# Side-chain preferences of a minibinder against the repressor YvoA

The target is YvoA, a helix-turn-helix transcriptional repressor from Nocardiaceae; the sequence used may cover just one domain. Its binding site combines helical surfaces with neighboring loops and a short stretch of strand.

Target sequence: MIDFRIDRRSGIPTYVQLVVQVKQALRLGDLQVGDRLPTAKDVVGALAINPNTVLKAYKELERDGLVAPRPGLGTFVTKSLAKPGMAENSALRAELSRWMRDAVAAGLERTDIEALVDMELEREFVKSDSSEIEGETS

Starting minibinder, 63 residues: DEEELKLLLYDYDEYLFLYENFKKMLEEGIDEDNDEEDIKKNYKKAKKMYKYYKKEIKEYLAQ

A model of the two together, with the target as the first chain:
């Protein structure tokens, strides 16, 4: 069963945080096709949030084709977002885990690691973080 | 059988919870983070479904 967490200081809408956590669990393989999501009652009991927020998040996940309700049984995952490299026992994850342990042992703090990962993501993925620059060339 | 009753009770419990929560919100006031129209819609659905499953359980037990 997925355990949701909420960061009220983030400025991110609560229902978006729930949606993102489900999608992340699907990508990591922590949540698989056929798994059940917690009920709105369960989530409200754990997080003290409005049940409408839970319904909104689950409706968006259903709209995305990732979950579906089953009468009497709850809401179930219907589609995986996992790729072979995302499996818990994959070579890529093992390499990342080793690197992470080495980085921490070398004295890198969370913010140092975040900066390195962000730099590598920018390098590998062409993203428009400078839409004004790209807008000039339209 | 007993499995059918468990399925009915599962949905009954969830919709009763939702119904009571939305009823309370409509009676006591809705905070700024919630769309009143959305709450009213979900209240009506929860009320309908809670009563539906209550009836189904009653009929099952009367067999």
């Amino acid at each position: 069963m997925i355990d949701f967490r909420i960061d009220r200081r983030s400025g991110i809408p609560t229902y978006v945080q729930l949606v993102v956590q489900v999608k992340q669990a699907l990508r990591l393989g922590d949540l698989q096709v056929g798994d059940r999501l917690p009920t709105a009652k369960d989530v409200v009991g754990a997080l003290a949030i409005n049940p409408n927020t839970v319904l909104k998040a689950y409706k968006e996940l259903e709209r995305d084709g990732l979950v579906a309700p089953r009468p009497g049984l709850g809401t179930f995952v219907t589609k995986s977002l996992a790729k072979p490299g995302m499996a818990e026992n994959s070579a890529l994850r093992a390499e990342l885990s080793r690197w992470m342990r080495d980085a921490v042992a070398a004295g890198l703090e969370r913010t140092d690691i975040e900066a390195l990962v962000d730099m590598e993501l920018e390098r590998e993925f062409v993203k428009s973080d400078s839409s004004e620059i790209e807008g000039e060339t339209s | 059988d007993e499995e059918e009753l468990k399925l009915l009770l599962y949905d009954y419990d969830e919709y009763l919870f939702l119904y009571e929560n939305f009823k309370k919100m409509l009676e006591e006031g809705i905070d700024e983070d919630n769309d009143e129209e959305d709450i009213k819609k979900n209240y009506k659905k929860a009320k309908k479904m809670y009563k539906y499953y209550k009836k189904e359980i009653k009929e099952y037990l009367a067999q």

All structures and outcomes here were computed, so the comparisons reflect predicted interface quality and no affinity was measured. Each variant was made from, and compared with, the best design up to that point, called the working design.

## Asp11 to Leu

In silico, changing binder Asp11 to Leu sharply lowered affinity. From helix 1, the aspartate had rested against target Pro71 and hydrogen-bonded to the Gly72 backbone. Leucine's side chain cannot form that bond, which may explain why the variant had no reliable bound structure.

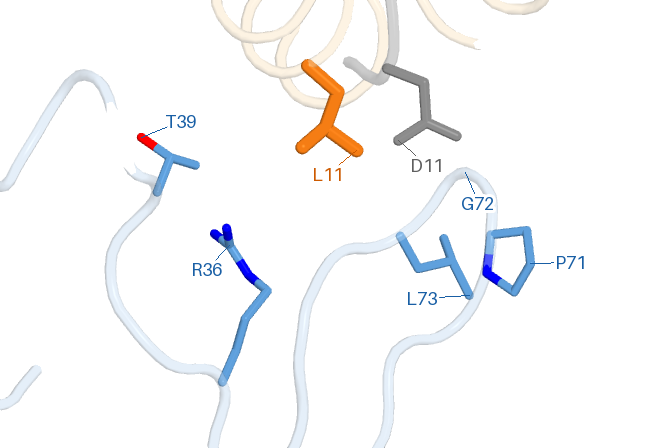
Binder Asp11 to Leu, with the old side chain gray, the new one orange, and target residues including Pro71, Gly72 and Leu73 blue. Each close-up shows one of several predicted models, with close polar atoms joined by dashes; the text follows the consensus of the predictions, so the two can differ.

## Phe17 to Gln

Predicted binding after mutating Phe17 to Gln was much weaker. This helix 1 ring had lain against target Val44 and Lys41, and without it the binder's placement became uncertain. A polar amide is probably a poor partner for valine and the hydrocarbon stem of lysine.

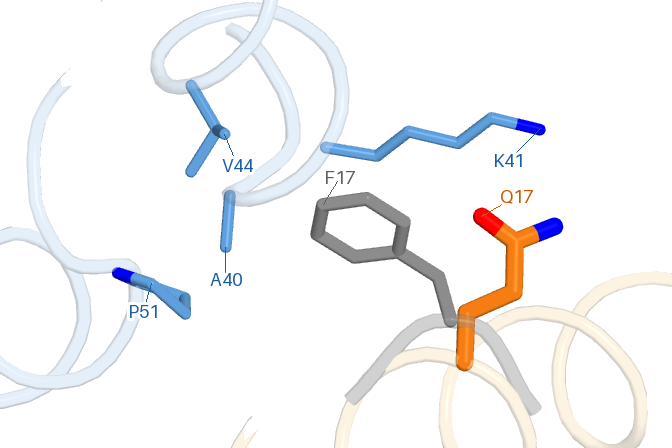
Phe17 to Gln beside target Ala40, Lys41, Val44 and Pro51.

## Asp38 to Leu

Following the mutation of Asp38 to Leu in helix 2, modelled binding was reduced. The aspartate had hydrogen-bonded to target Asn52. Losing that bond is a plausible cause, though the new complex was too uncertain to show what leucine did instead.

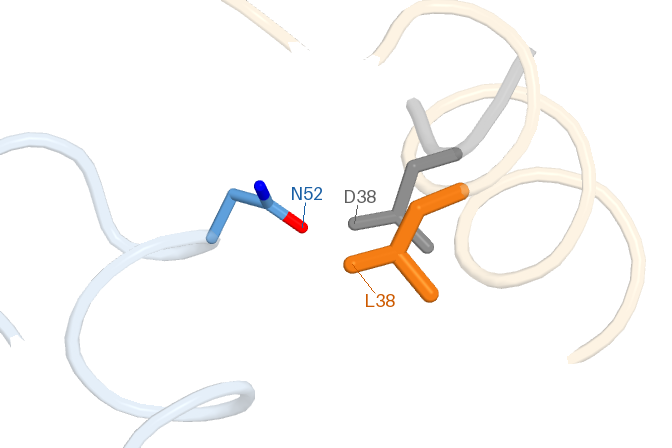
Asp38 to Leu near target Asn52.

## Tyr10 to Phe

The computed affinity of the Tyr10 to Phe variant improved, and it became the working design. Both rings reached from helix 1 to target Thr39, Gly72, Leu73 and Gly74, so the contacts alone did not explain the gain. Possibly the tyrosine hydroxyl had been partly shielded from water without a compensating hydrogen bond.

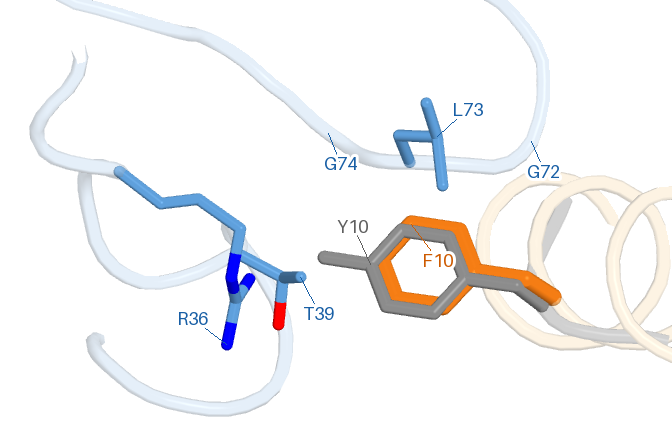
Tyr10 to Phe among target Thr39, Gly72, Leu73 and Gly74.

## Phe10 to Leu and Asp31 to Gly

With Phe10 changed to Leu and Asp31 to Gly, binding was predicted to be far weaker. No dependable complex emerged. Leucine may cover the target's Gly72 to Gly74 stretch less well than a flat ring. Binder Asp31 had made no consistent target contact, but glycine could have loosened its loop, so either mutation might be responsible.

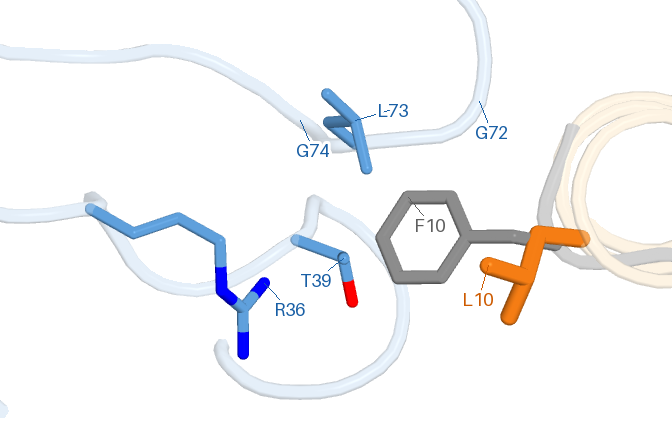
Phe10 to Leu with target Thr39 and Gly72 to Gly74.

## Leu7 to Gln and Glu14 to Ile

Mutating Leu7 to Gln and Glu14 to Ile greatly reduced predicted binding. In helix 1, Leu7 had leaned on target Gly72 and Leu73, while Glu14 had touched target Thr39 and hydrogen-bonded to the Ala40 backbone. The variant could not be placed reliably. It made a greasy contact polar and removed a hydrogen-bond acceptor, and those effects could not be separated.

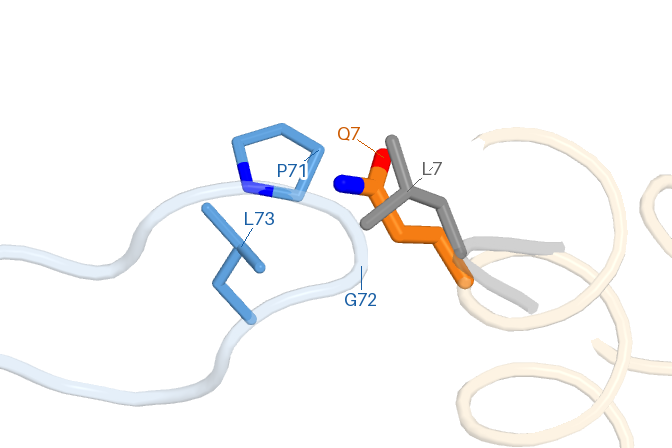
Leu7 to Gln, overlaid on the earlier design's pose, near target Pro71, Gly72 and Leu73.

## Glu14 to Asp

Modelled affinity fell steeply for the Glu14 to Asp variant. Aspartate only grazed target Thr39 and lacked the bond to the Ala40 backbone, and binder Phe22 also lost contact with target Pro51. Since the charge was unchanged, glutamate's extra methylene was probably needed to reach the backbone.

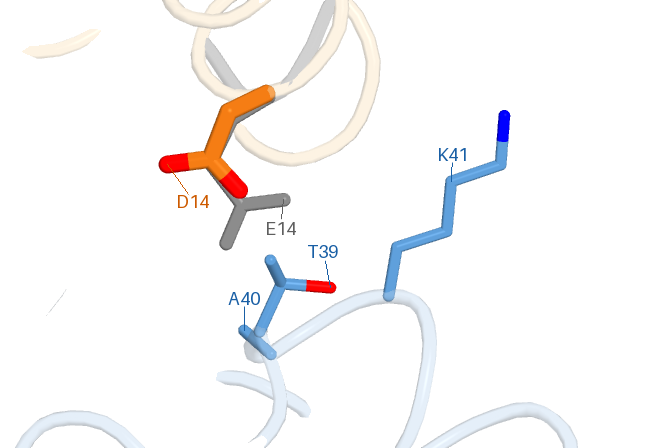
Glu14 to Asp facing target Thr39, Ala40 and Lys41.

## Phe17 to Lys

Expected binding was much weaker after changing Phe17 to Lys. The ring's packing against target Lys41 and Val44 gave way to an uncertain arrangement. Repulsion from that lysine may have contributed, but neutral glutamine also fared badly, suggesting lost nonpolar packing as the shared cause.

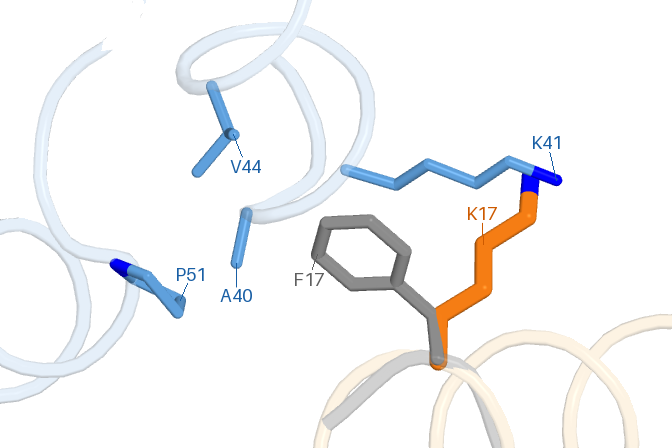
Phe17 to Lys, superimposed on the earlier design's pose, beside target Lys41 and Val44.

## Phe10 to Trp and Phe22 to Tyr

Following Phe10 to Trp together with Phe22 to Tyr, computed binding was greatly reduced. The complex was poorly defined. Tryptophan may be too bulky for the surface by target Thr39 and Gly72. Equally, the added hydroxyl may not suit target Pro51, Asn52 and Leu55, where Phe22 of helix 1 had sat.

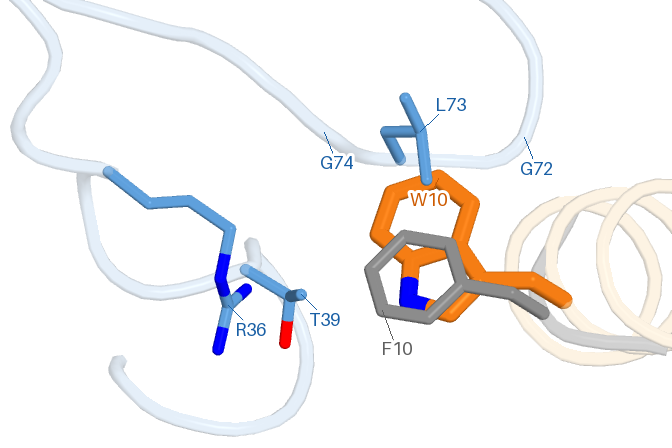
Phe10 to Trp with target Arg36, Thr39 and Gly72 to Gly74.

## Phe10 to Tyr and Asn34 to Tyr

In silico, affinity dropped far below the working design's when Phe10 and Asn34 both became Tyr. In the binder's loop, Asn34 had only brushed target Asn50, Asn52 and Thr53. The starting design had formed an interface with Tyr10, whereas this variant had no convincing one, so a bulky ring in the loop probably added to the cost of restoring the hydroxyl.

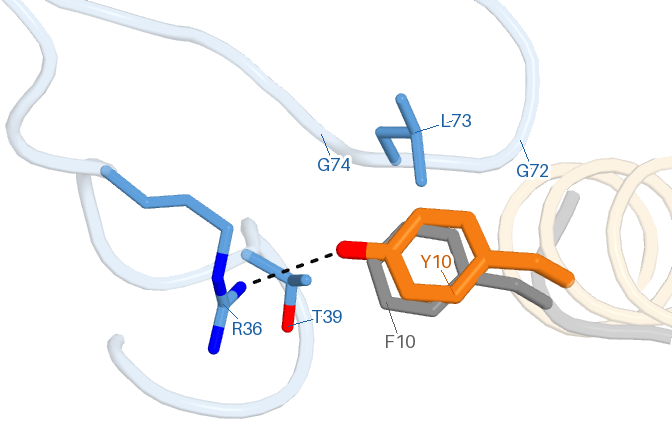
Phe10 to Tyr near target Thr39, Gly72, Leu73 and Gly74.

## Glu14 to Lys

Predicted binding after Glu14 to Lys was far weaker. Lysine kept no stable target contact, giving up both Thr39 and the Ala40 backbone. A carboxylate can accept a hydrogen bond from a backbone NH, whereas lysine's ammonium group cannot. Together with the aspartate result, this suggested a need for both length and an acceptor.

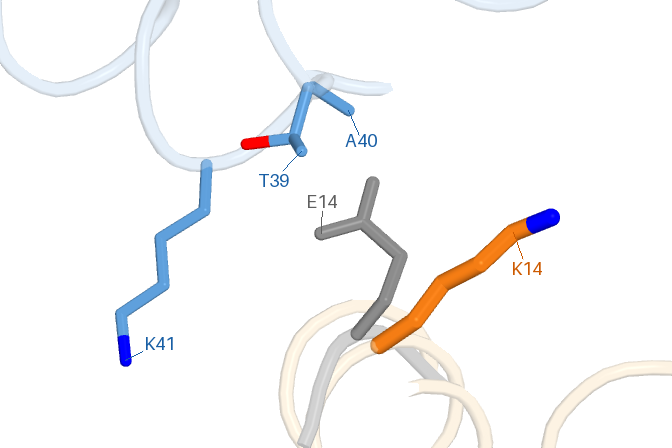
Glu14 to Lys beside target Thr39, Ala40 and Lys41.

## Leu7 to Met and Phe22 to Leu

Following Leu7 to Met and Phe22 to Leu, modelled binding was enhanced, and both joined Phe10 in the working design. Met7 kept the contacts with target Gly72 and Leu73, while Leu22 retained target Asn52 but lost Pro51 and Leu55. Binder Glu14 gained packing against target Ala40 and a hydrogen bond to the target's Lys41 backbone. Helix 1 may have settled more favorably, although neither mutation was tested alone.

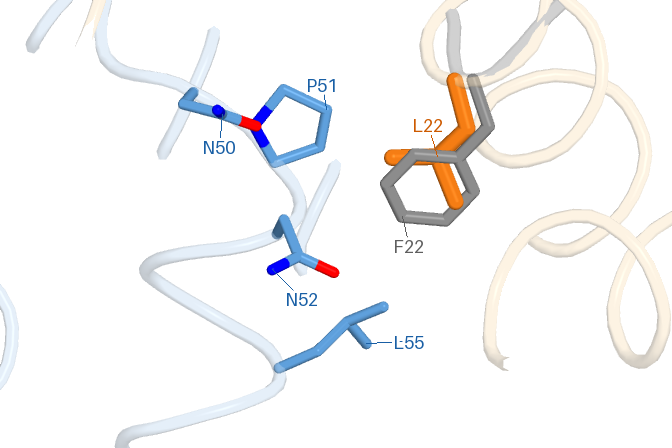
Phe22 to Leu with target Asn50, Pro51, Asn52 and Leu55.

## Asp33 to Glu

The Asp33 to Glu variant's computed affinity improved, and the mutation was carried forward. This loop aspartate had had no lasting target contact. Glutamate lay against target Thr14 and hydrogen-bonded to both its side chain and backbone, while binder Asn34 gained a hydrogen bond to target Thr53. The added length apparently brought the carboxylate within reach of Thr14, perhaps steadying the loop.

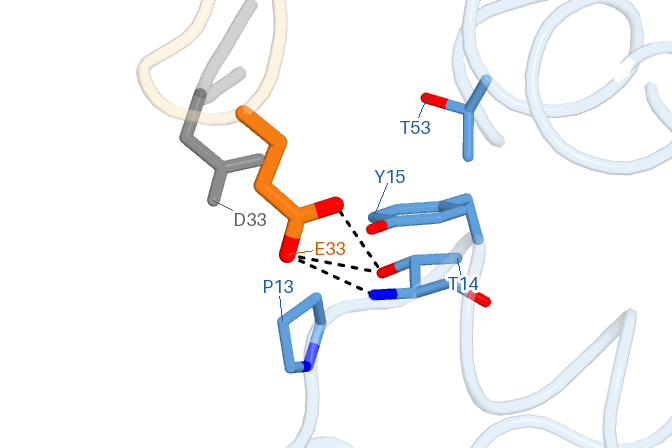
Asp33 to Glu near target Pro13, Thr14, Tyr15 and Thr53.

## Asp11 to Met

Binding was predicted to be much weaker with Asp11 mutated to Met. No trustworthy bound arrangement remained. Like leucine, methionine cannot reproduce the carboxylate's hydrogen bond to the target's Gly72 backbone, the likely problem in both variants.

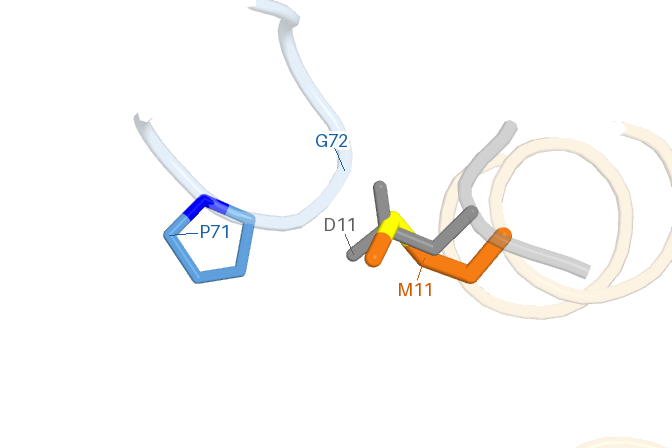
Asp11 to Met beside target Pro71 and Gly72.

## Met7 to Glu and Asn34 to Thr

After Met7 to Glu and Asn34 to Thr, computed binding was reduced. Glu7 still touched target Gly72 and Leu73, but brought a charge near a nonpolar side chain. Thr34 stayed against target Asn52 without asparagine's hydrogen bonds to Asn52 and Thr53. Either change could account for the decline.

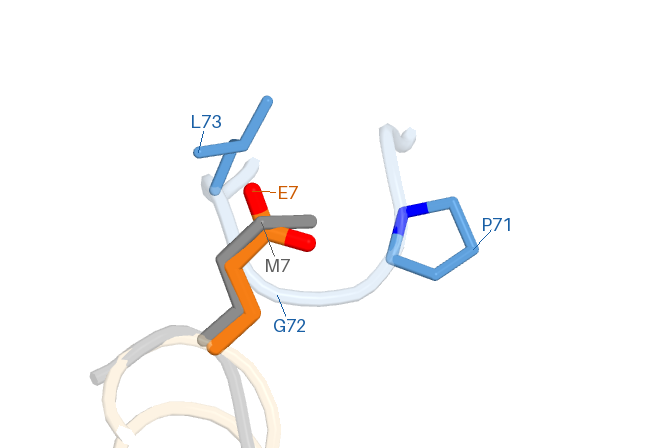
Met7 to Glu near target Pro71, Gly72 and Leu73.

## Leu18 to Pro

The Leu18 to Pro variant's modelled affinity declined sharply. Leu18 had made a hydrophobic contact with target Leu55, and the variant's position on the target was unresolved. Proline lacks a backbone NH, so it probably distorted helix 1 as well as shrinking that contact.

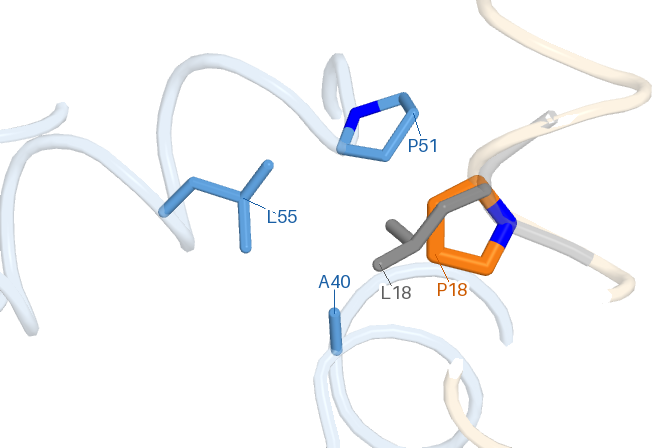
Leu18 to Pro, placed on the earlier design's pose, with target Ala40, Pro51 and Leu55.

## The best design and what this target wants

The best design combined Tyr10 to Phe, Leu7 to Met, Phe22 to Leu and Asp33 to Glu. It ranked far above the start in predicted binding, with a confidently modelled interface.

Final sequence: DEEELKMLLFDYDEYLFLYENLKKMLEEGIDEENDEEDIKKNYKKAKKMYKYYKKEIKEYLAQ

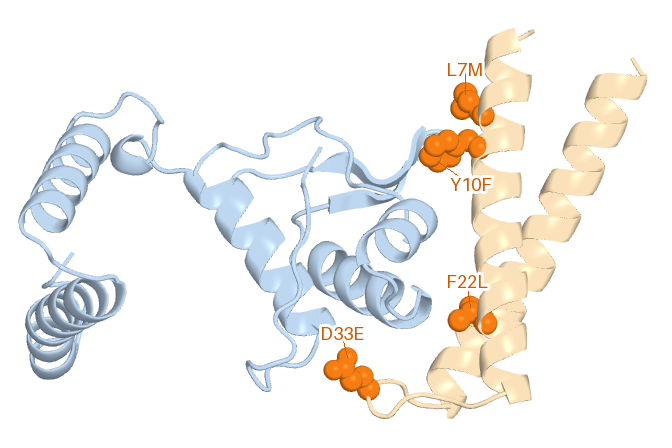
The whole final complex, with the target pale blue, the binder pale orange, and side chains that differ from the start as orange spheres.

The predictions favored nonpolar packing along binder helix 1. Phe10 and Met7 covered the target around Gly72 and Leu73, Phe17 met target Lys41 and Val44, and Leu18 met target Leu55. Met7 and Leu22 were supported only as a pair.

They also favored carboxylates long enough to reach exposed target backbone: binder Asp11 for Gly72, Glu14 for Ala40, and Glu33 for Thr14. Target Asn52 had polar partners in binder Asn34, Asp38 and Asn42, although only Asp38 was varied alone. A salt bridge from binder Asp13 to target Lys41 persisted but went untested.

The predictions argued against nonpolar replacements at binder positions 11 and 38, a shorter or positive side chain at 14, polar residues at 17, a ring hydroxyl at 10, and proline at 18. Leucine and tryptophan at 10 also looked unfavorable, but each appeared only alongside another mutation.